# Tuning a nanobody against a sigma-70 region 4 domain protein

The target is the RNA polymerase sigma factor 70 region 4 type 2 domain-containing protein from Bianquea renquensis.

Target sequence: MFPVLGKEVIVDNERLTKALLKLPKLYREVLLLYYFLGYRDEAIGRLYGRCRSTINHRRSMALKRLRKEWEKLKHEE

Starting nanobody, numbered sequentially rather than by an antibody scheme: QVQLQESGGGLVQPGGSLRLSCSASGSVLIISLHGWYRQALGKQRELVANILLTGRTRYIDSVKGRFTISRDNAKNMVYLQMNSLKPEDTAVYFCNALFLTDSADHIFDMYWGQGTQVTVSS

In silico complex, binder last:
Amino acid sequence: MFPVLGKEVIVDNERLTKALLKLPKLYREVLLLYYFLGYRDEAIGRLYGRCRSTINHRRSMALKRLRKEWEKLKHEE
Amino acid sequence: QVQLQESGGGLVQPGGSLRLSCSASGSVLIISLHGWYRQALGKQRELVANILLTGRTRYIDSVKGRFTISRDNAKNMVYLQMNSLKPEDTAVYFCNALFLTDSADHIFDMYWGQGTQVTVSS
Repeated sequence: MFPVLGKEVIVDNERLTKALLKLPKLYREVLLLYYFLGYRDEAIGRLYGRCRSTINHRRSMALKRLRKEWEKLKHEE
Repeated sequence: QVQLQESGGGLVQPGGSLRLSCSASGSVLIISLHGWYRQALGKQRELVANILLTGRTRYIDSVKGRFTISRDNAKNMVYLQMNSLKPEDTAVYFCNALFLTDSADHIFDMYWGQGTQVTVSS
């Protein structure tokens, strides 16, 4: 379970949970807001004081980092 | 490809009930997380309820005890039963499906429906 801006997000996959924990907090939060809580990039931007394009870039980089951590964990198992 | 289509929205008086349905069509996929979201005029889209493949459910506080999410995996259907509706429940309601993939290229596949309007007004 992940706290995000006073909300709780349940992730019921162990490898995904471990991979998310390896991300920088701001990367993890953008992914959780977008994919699990349904926020659009512009809405996330309003929460962090950033424009939509900055959030879009951060989300893209967060996905790339998550894929790397996911693959590392896959190989350790 | 998965396509999501909502139905069951409409105009209802305070205290009334509506049942939203979401059908999935296209290629057969196992949905890892299915959710209902809503967006009121001038507000951001927010989670209302979600349901995991395991059947575990979650609700935001403002709808607990009034709304019930359920799924029928055999029919590829997800439902949101909305009881004791209040004017603040007025919004466009969206069905969402999130798949966790084991692909090196994509960790998430996410699909949204077109939305169905729910209006609670006397």

All structures and binding outcomes here are computed predictions, not measurements.

## Candidate 1

Q: Do the CDR3 mutations leucine 98 to phenylalanine, leucine 100 to methionine, aspartate 105 to asparagine and isoleucine 107 to leucine affect binding at all?

A: Yes, they greatly weaken predicted binding. In the parent, the best design so far, Leu98 rests on target Tyr35 and Phe36, while Leu100 and Ile107 meet target Trp70. The candidate cannot be placed reliably, so no single mutation can be blamed.

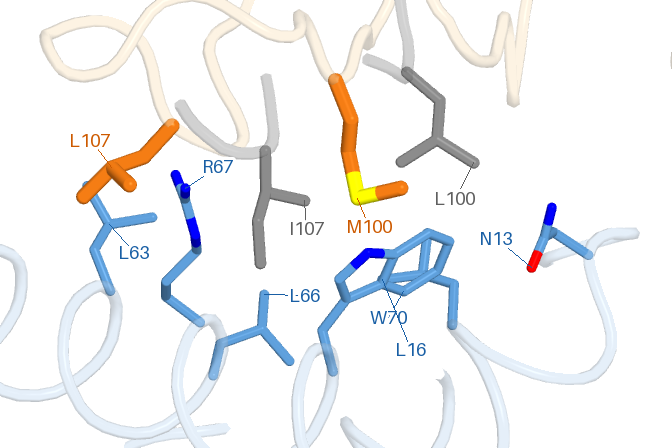
Isoleucine 107 to leucine and leucine 100 to methionine near target Leu66 and Trp70, with old side chains gray, new ones orange and target residues blue. Only one of the repeated predictions is pictured each time, with dashes for its possible hydrogen bonds; the text goes by what most predictions agree on, which may be fewer bonds.

## Candidate 2

Q: Does the binder attach better after arginine 58 to asparagine, leucine 98 to asparagine, alanine 104 to serine and isoleucine 107 to valine?

A: No, it is predicted to attach far less well, with no dependable pose. The parent's Arg58, in CDR2, hydrogen-bonds to the backbone of target Glu8, and its Leu98 and Ile107 cover hydrophobic residues. Shorter or more polar replacements may sacrifice that packing.

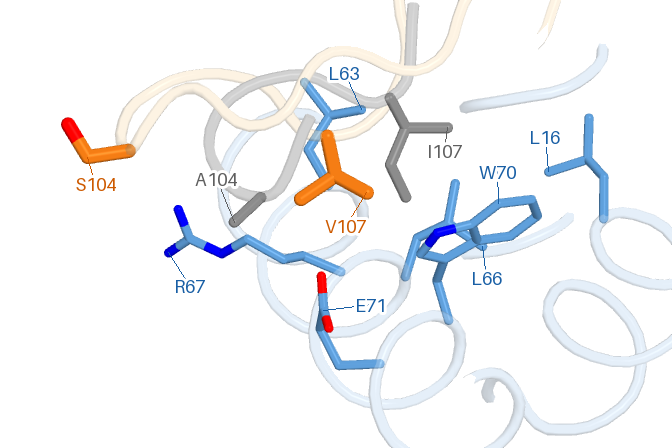
Isoleucine 107 to valine and alanine 104 to serine near target Leu66, Arg67 and Trp70.

## Candidate 3

Q: Would serine 103 to glycine be a step backward?

A: No, the prediction is more like standing still, and the parent stays. Neither residue keeps a lasting contact from this CDR3 position. Elsewhere, binder Arg56 trades packing against target Ile10 for a salt bridge to target Asp12, and binder Arg58 loses its hydrogen bond.

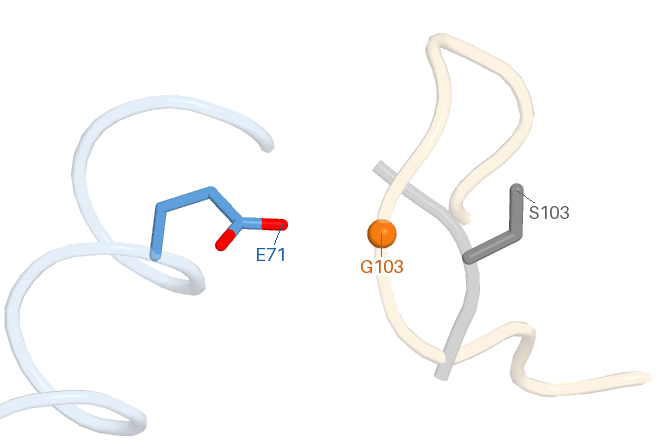
Serine 103 to glycine, shown with target Glu71.

## Candidate 4

Q: Is binding gained or reduced with asparagine 50 to serine, leucine 52 to valine, isoleucine 107 to arginine and phenylalanine 108 to methionine?

A: Sharply reduced, in the prediction. The parent's Phe108, in CDR3, nestles among target Leu16, Tyr35, Phe36, Leu63 and Leu66. Removing its ring and putting a charge next door plausibly spoils this hydrophobic fit, though no trustworthy pose confirms it and the CDR2 mutations may contribute.

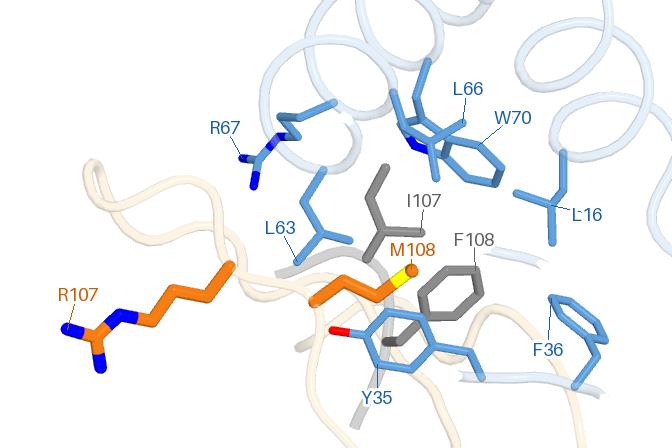
Phenylalanine 108 to methionine and isoleucine 107 to arginine near target Tyr35, Leu66 and Trp70.

## Candidate 5

Q: Should I expect a boost from leucine 33 to isoleucine, arginine 56 to lysine, aspartate 102 to glutamate and phenylalanine 108 to tryptophan?

A: No, expect a steep decline, with the binder's placement uncertain. Each mutation keeps its chemical class but alters shape. Tryptophan may be too large for the site Phe108 fills, or isoleucine may suit target Phe36 less well than the parent's Leu33.

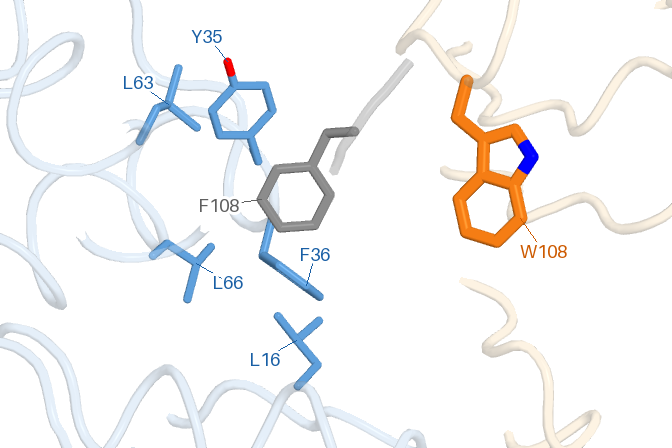
Phenylalanine 108 to tryptophan, laid onto the parent's pose near target Leu16, Tyr35 and Phe36.

## Candidate 6

Q: Do arginine 58 to lysine, leucine 100 to alanine, aspartate 102 to leucine and aspartate 105 to alanine do anything to binding?

A: Yes, they severely weaken computed binding, and no convincing complex emerges. The parent's Asp102 forms salt bridges with target Arg15 and Lys74 and a hydrogen bond with target Trp70. A leucine side chain can do neither, which may be part of the cost.

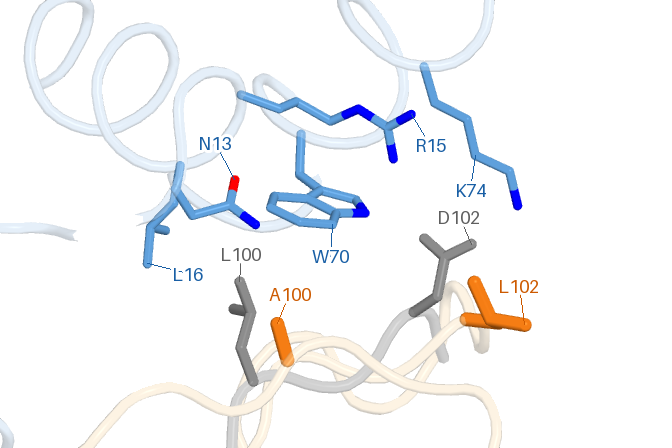
Aspartate 102 to leucine and leucine 100 to alanine near target Arg15, Trp70 and Lys74.

## Candidate 7

Q: Could you say whether the binder attaches better after leucine 98 to phenylalanine, leucine 100 to glutamine, alanine 104 to tyrosine and phenylalanine 108 to arginine?

A: No, modelled attachment is far poorer. The new contacts are unknown, but glutamine and arginine bring polar groups to where the parent's CDR3 meets target leucines and aromatic rings, a likely mismatch.

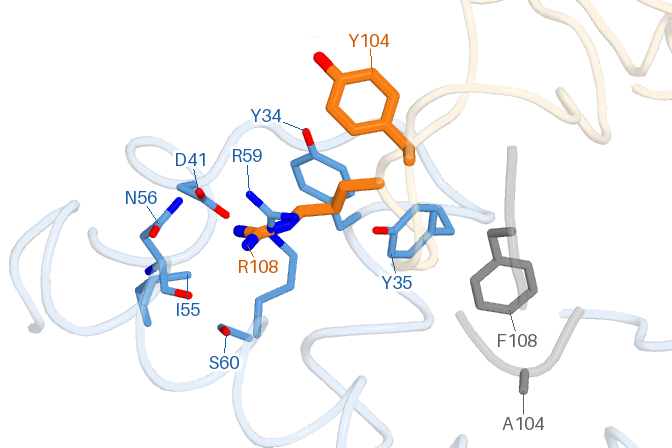
Phenylalanine 108 to arginine and alanine 104 to tyrosine, laid onto the parent's pose, with target Tyr34, Tyr35 and Arg59.

## Candidate 8

Q: Would threonine 54 to arginine set this binder back?

A: No, predicted binding holds level, and the mutation is not kept. In CDR2, Thr54 only grazes target Asp12, whereas arginine forms a salt bridge with it. Binder Asp102 meanwhile loses its bridge to target Arg15. Surface charge pairs often add little because water competes for them.

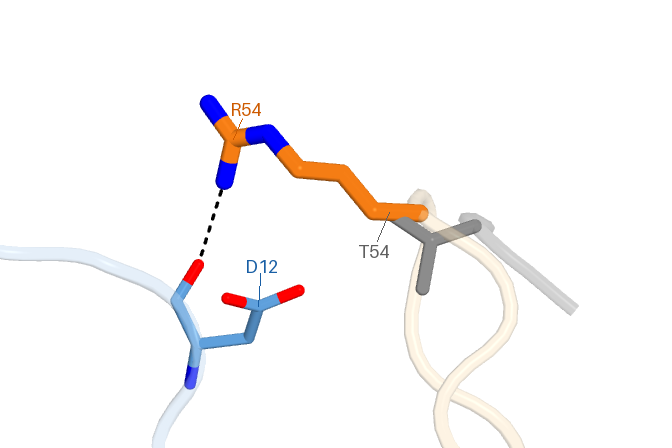
Threonine 54 to arginine beside target Asp12.

## Candidate 9

Q: Is binding gained or reduced with aspartate 105 to glycine?

A: Heavily reduced in the model, which finds no reliable pose. Binder Asp105 merely brushes target Arg67, so contacts do not explain this. Glycine may make this part of CDR3 too flexible.

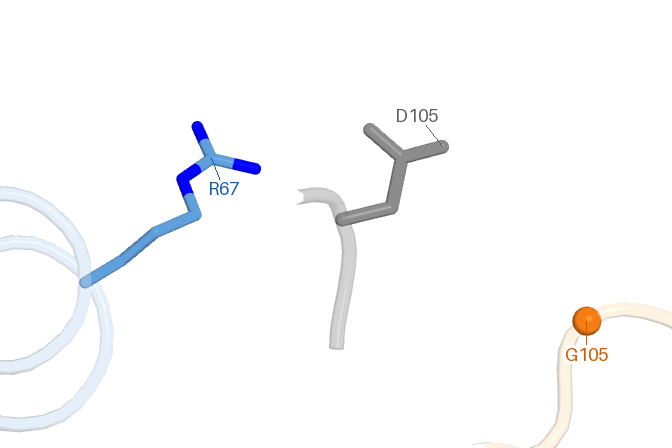
Aspartate 105 to glycine, laid onto the parent's pose near target Arg67.

## Candidate 10

Q: Should I expect alanine 104 to valine to boost binding?

A: No, expect no real change, so the parent remains. Position 104 loses its backbone hydrogen bond to target Arg67, but the backbones of binder Ser103 and His106 take over, apparently compensating. Binder Asp102 again lets go of target Arg15.

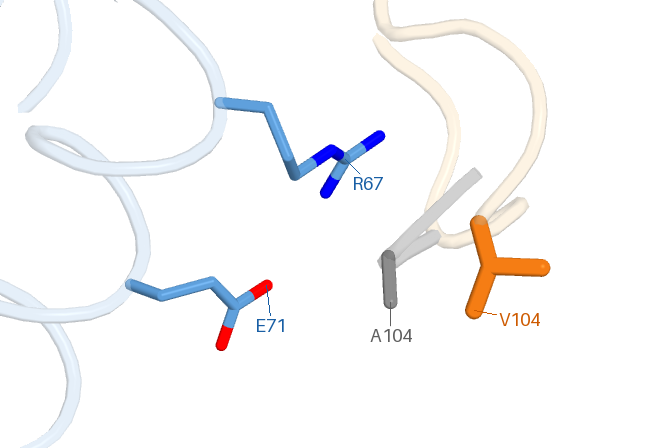
Alanine 104 to valine near target Arg67 and Glu71.

## Candidate 11

Q: Does aspartate 102 to tryptophan do anything to binding?

A: Yes, it weakens predicted binding. Tryptophan lies against target Leu16 and Trp70 but gives up aspartate's salt bridges and hydrogen bond. Binder Ile107 also parts from target Trp70, and binder Phe108 from target Phe36, suggesting that the bulky ring disturbs CDR3.

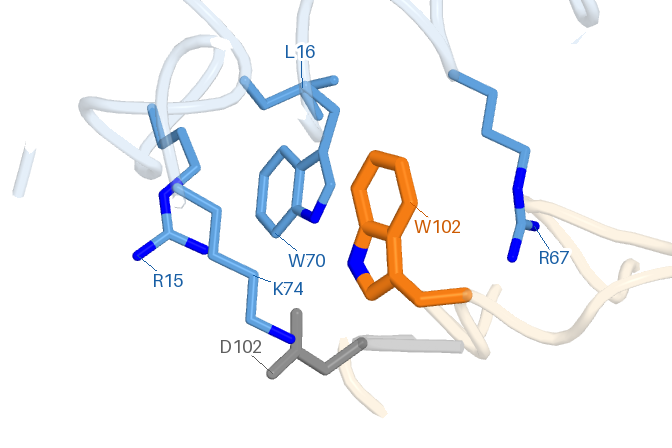
Aspartate 102 to tryptophan near target Arg15, Leu16, Trp70 and Lys74.

## Candidate 12

Q: Does the binder attach better after leucine 98 to aspartate, threonine 101 to serine, aspartate 102 to serine and alanine 104 to serine?

A: No, it is expected to attach much less well, and its position is unresolved. Aspartate would put a charge where Leu98 meets target Tyr35 and Phe36, while Ser102 cannot form salt bridges. Either could hurt.

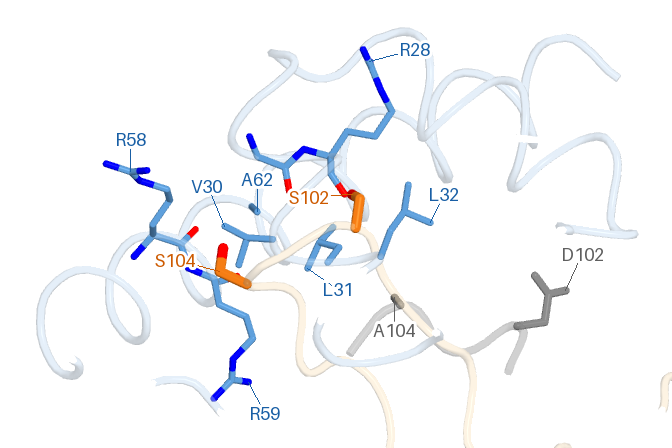
Aspartate 102 to serine and alanine 104 to serine, laid onto the parent's pose, with target Tyr27, Leu31 and Arg58.

## Candidate 13

Q: Would leucine 52 to isoleucine, leucine 100 to arginine, aspartate 102 to serine and phenylalanine 108 to leucine be a step backward?

A: Yes, predicted binding worsens greatly, leaving no credible pose. The parent's Leu100 and Asp102 hold target Trp70, and its Phe108 fills the neighbouring hydrophobic site. Replacing them together probably undoes much of CDR3's grip.

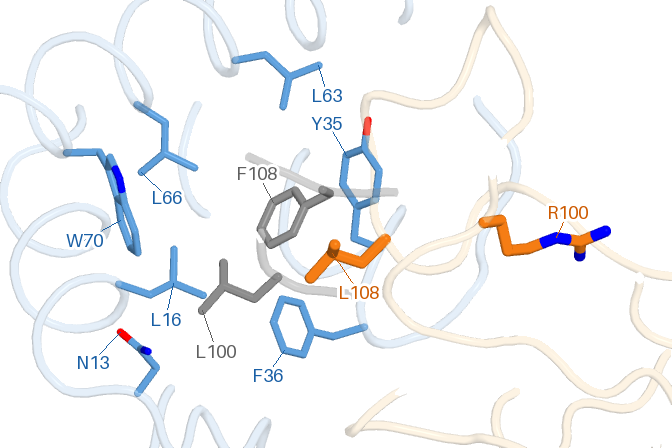
Phenylalanine 108 to leucine and leucine 100 to arginine, laid onto the parent's pose near target Leu16, Phe36 and Trp70.

## Candidate 14

Q: Is binding gained or reduced with isoleucine 107 to asparagine?

A: Greatly reduced, by prediction. Binder Ile107 sits against target Leu66 and Trp70, whereas the candidate has no well-defined placement. Asparagine is similar in size but polar, so this spot appears to need a hydrophobic side chain.

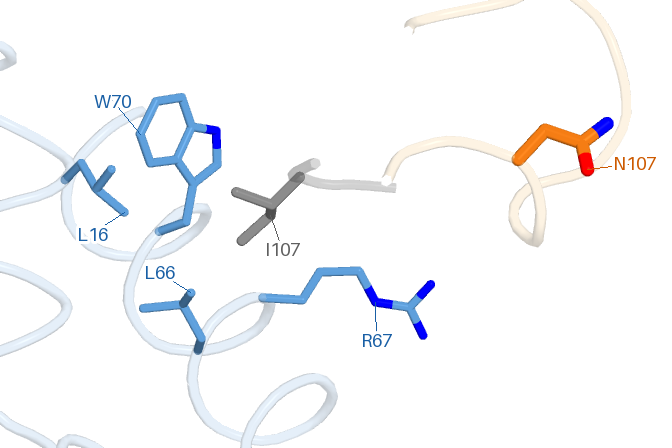
Isoleucine 107 to asparagine, laid onto the parent's pose near target Leu66 and Trp70.

## Candidate 15

Q: Should I expect leucine 100 to arginine to boost binding?

A: No, expect a large decline. Binder Leu100 tucks against target Asn13 and Trp70, and with arginine the complex becomes uncertain. A long, charged side chain probably cannot reproduce that compact packing.

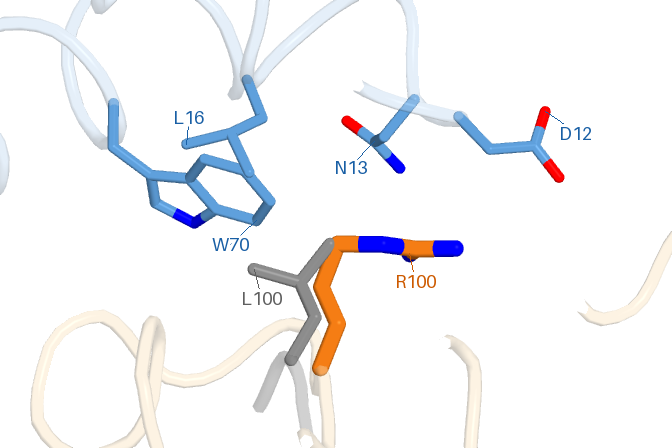
Leucine 100 to arginine near target Asn13, Leu16 and Trp70.

## Candidate 16

Q: Does methionine 110 to arginine affect binding at all?

A: Yes, it weakens modelled binding. Met110, late in CDR3, leans on target Tyr34 and Tyr35. Arginine's contacts cannot be read reliably, but methionine's pliable, nonpolar chain likely suits those rings better. The starting design is still the parent.

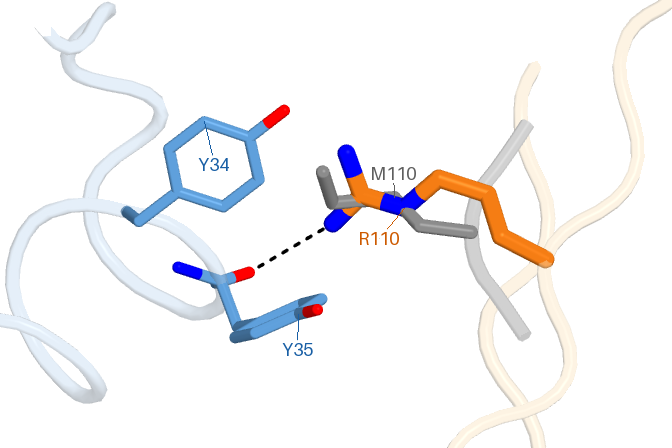
Methionine 110 to arginine beside target Tyr34 and Tyr35.

## Candidate 17

Q: Could you say whether the binder attaches better after leucine 52 to phenylalanine?

A: Yes, it is predicted to attach far better, and it becomes the parent. This CDR2 position still touches target Ile10 and Asp12, but the broader ring may cover that loop more fully.

Elsewhere, binder Tyr37 gains packing against target Phe36 as binder Phe108 loses it, and backbone bonding to target Arg67 shifts from binder Ala104 to Thr101 and Ser103. The salt bridge from binder Asp102 to target Arg15 disappears, so it seems dispensable.

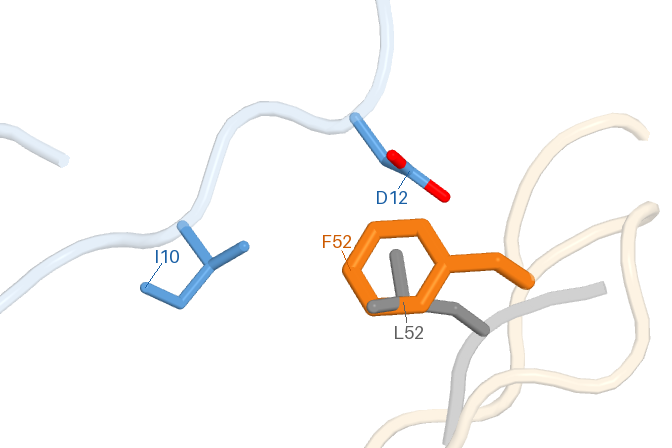
Leucine 52 to phenylalanine beside target Ile10 and Asp12.

## Candidate 18

Q: Would leucine 33 to arginine, threonine 54 to serine, alanine 104 to proline and aspartate 105 to tyrosine be a step backward?

A: No, a predicted step forward, and all are carried into the new parent. In CDR1, Arg33 replaces packing against target Phe36 with a hydrogen bond to the backbone of target Tyr35. Ser54 keeps the hydrogen bond that the parent's threonine makes with target Asp12.

The backbones of binder Pro104 and Tyr105 now engage target Arg67 in place of Thr101, Ser103 and His106, and binder Asp102 regains its hydrogen bond to target Trp70. Proline may steady the loop, but no mutation can be credited alone.

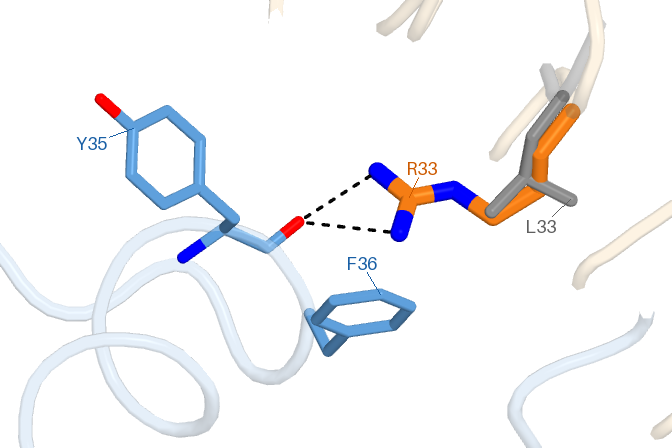
Leucine 33 to arginine beside target Tyr35 and Phe36.

## Candidate 19

Q: Is binding gained or reduced with arginine 33 to lysine, leucine 98 to tryptophan, leucine 100 to valine and phenylalanine 108 to valine?

A: Drastically reduced in the prediction, with no settled pose, so the parent stands. The valines may be too short to reach target Leu16 and its hydrophobic neighbours. Lysine might also miss the backbone of target Tyr35, and tryptophan might crowd a spot that Leu98 only skims.

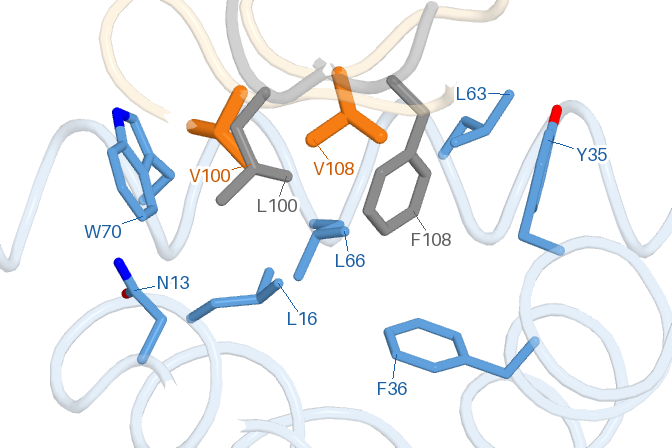
Phenylalanine 108 to valine and leucine 100 to valine near target Leu16, Tyr35 and Trp70.

## What this target wants from a binder

The best design is candidate 18, predicted to bind far better than the start. It combines leucine 52 to phenylalanine with leucine 33 to arginine, threonine 54 to serine, alanine 104 to proline and aspartate 105 to tyrosine.

Final sequence: QVQLQESGGGLVQPGGSLRLSCSASGSVLIISRHGWYRQALGKQRELVANIFLSGRTRYIDSVKGRFTISRDNAKNMVYLQMNSLKPEDTAVYFCNALFLTDSPYHIFDMYWGQGTQVTVSS

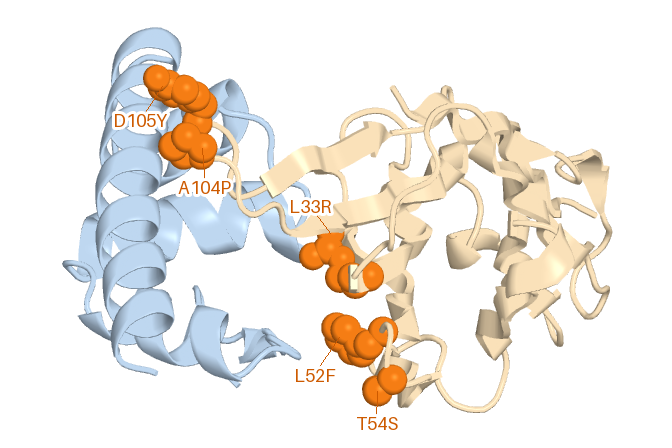
The final complex, with the target pale blue, the binder pale orange and side chains that differ from the start as orange spheres.

The predictions favor a hydrophobic CDR3 face: Phe108 among target Leu16, Tyr35, Phe36, Leu63 and Leu66, Leu100 and Ile107 against target Trp70, and Met110 on target Tyr34 and Tyr35. In CDR2 they favor phenylalanine at 52, over target Ile10 and Asp12, the clearest gain from one mutation.

Around this core they favor polar contacts: binder Asp102 with target Trp70 and Lys74, and the CDR3 backbone with target Arg67, which accepts several arrangements. Binder Arg33 and Ser54 supply further hydrogen bonds. Framework residues Tyr37, Gln39, Gln44, Arg45 and Trp112 line the target from Phe36 to Arg40, though none was varied.

The predictions disfavor arginine at binder positions 100 and 110, asparagine at 107, tryptophan at 102 and glycine at 105. Every candidate replacing Leu98 or Phe108 also fares badly, but always alongside other mutations, so keeping those residues is prudent rather than proven necessary.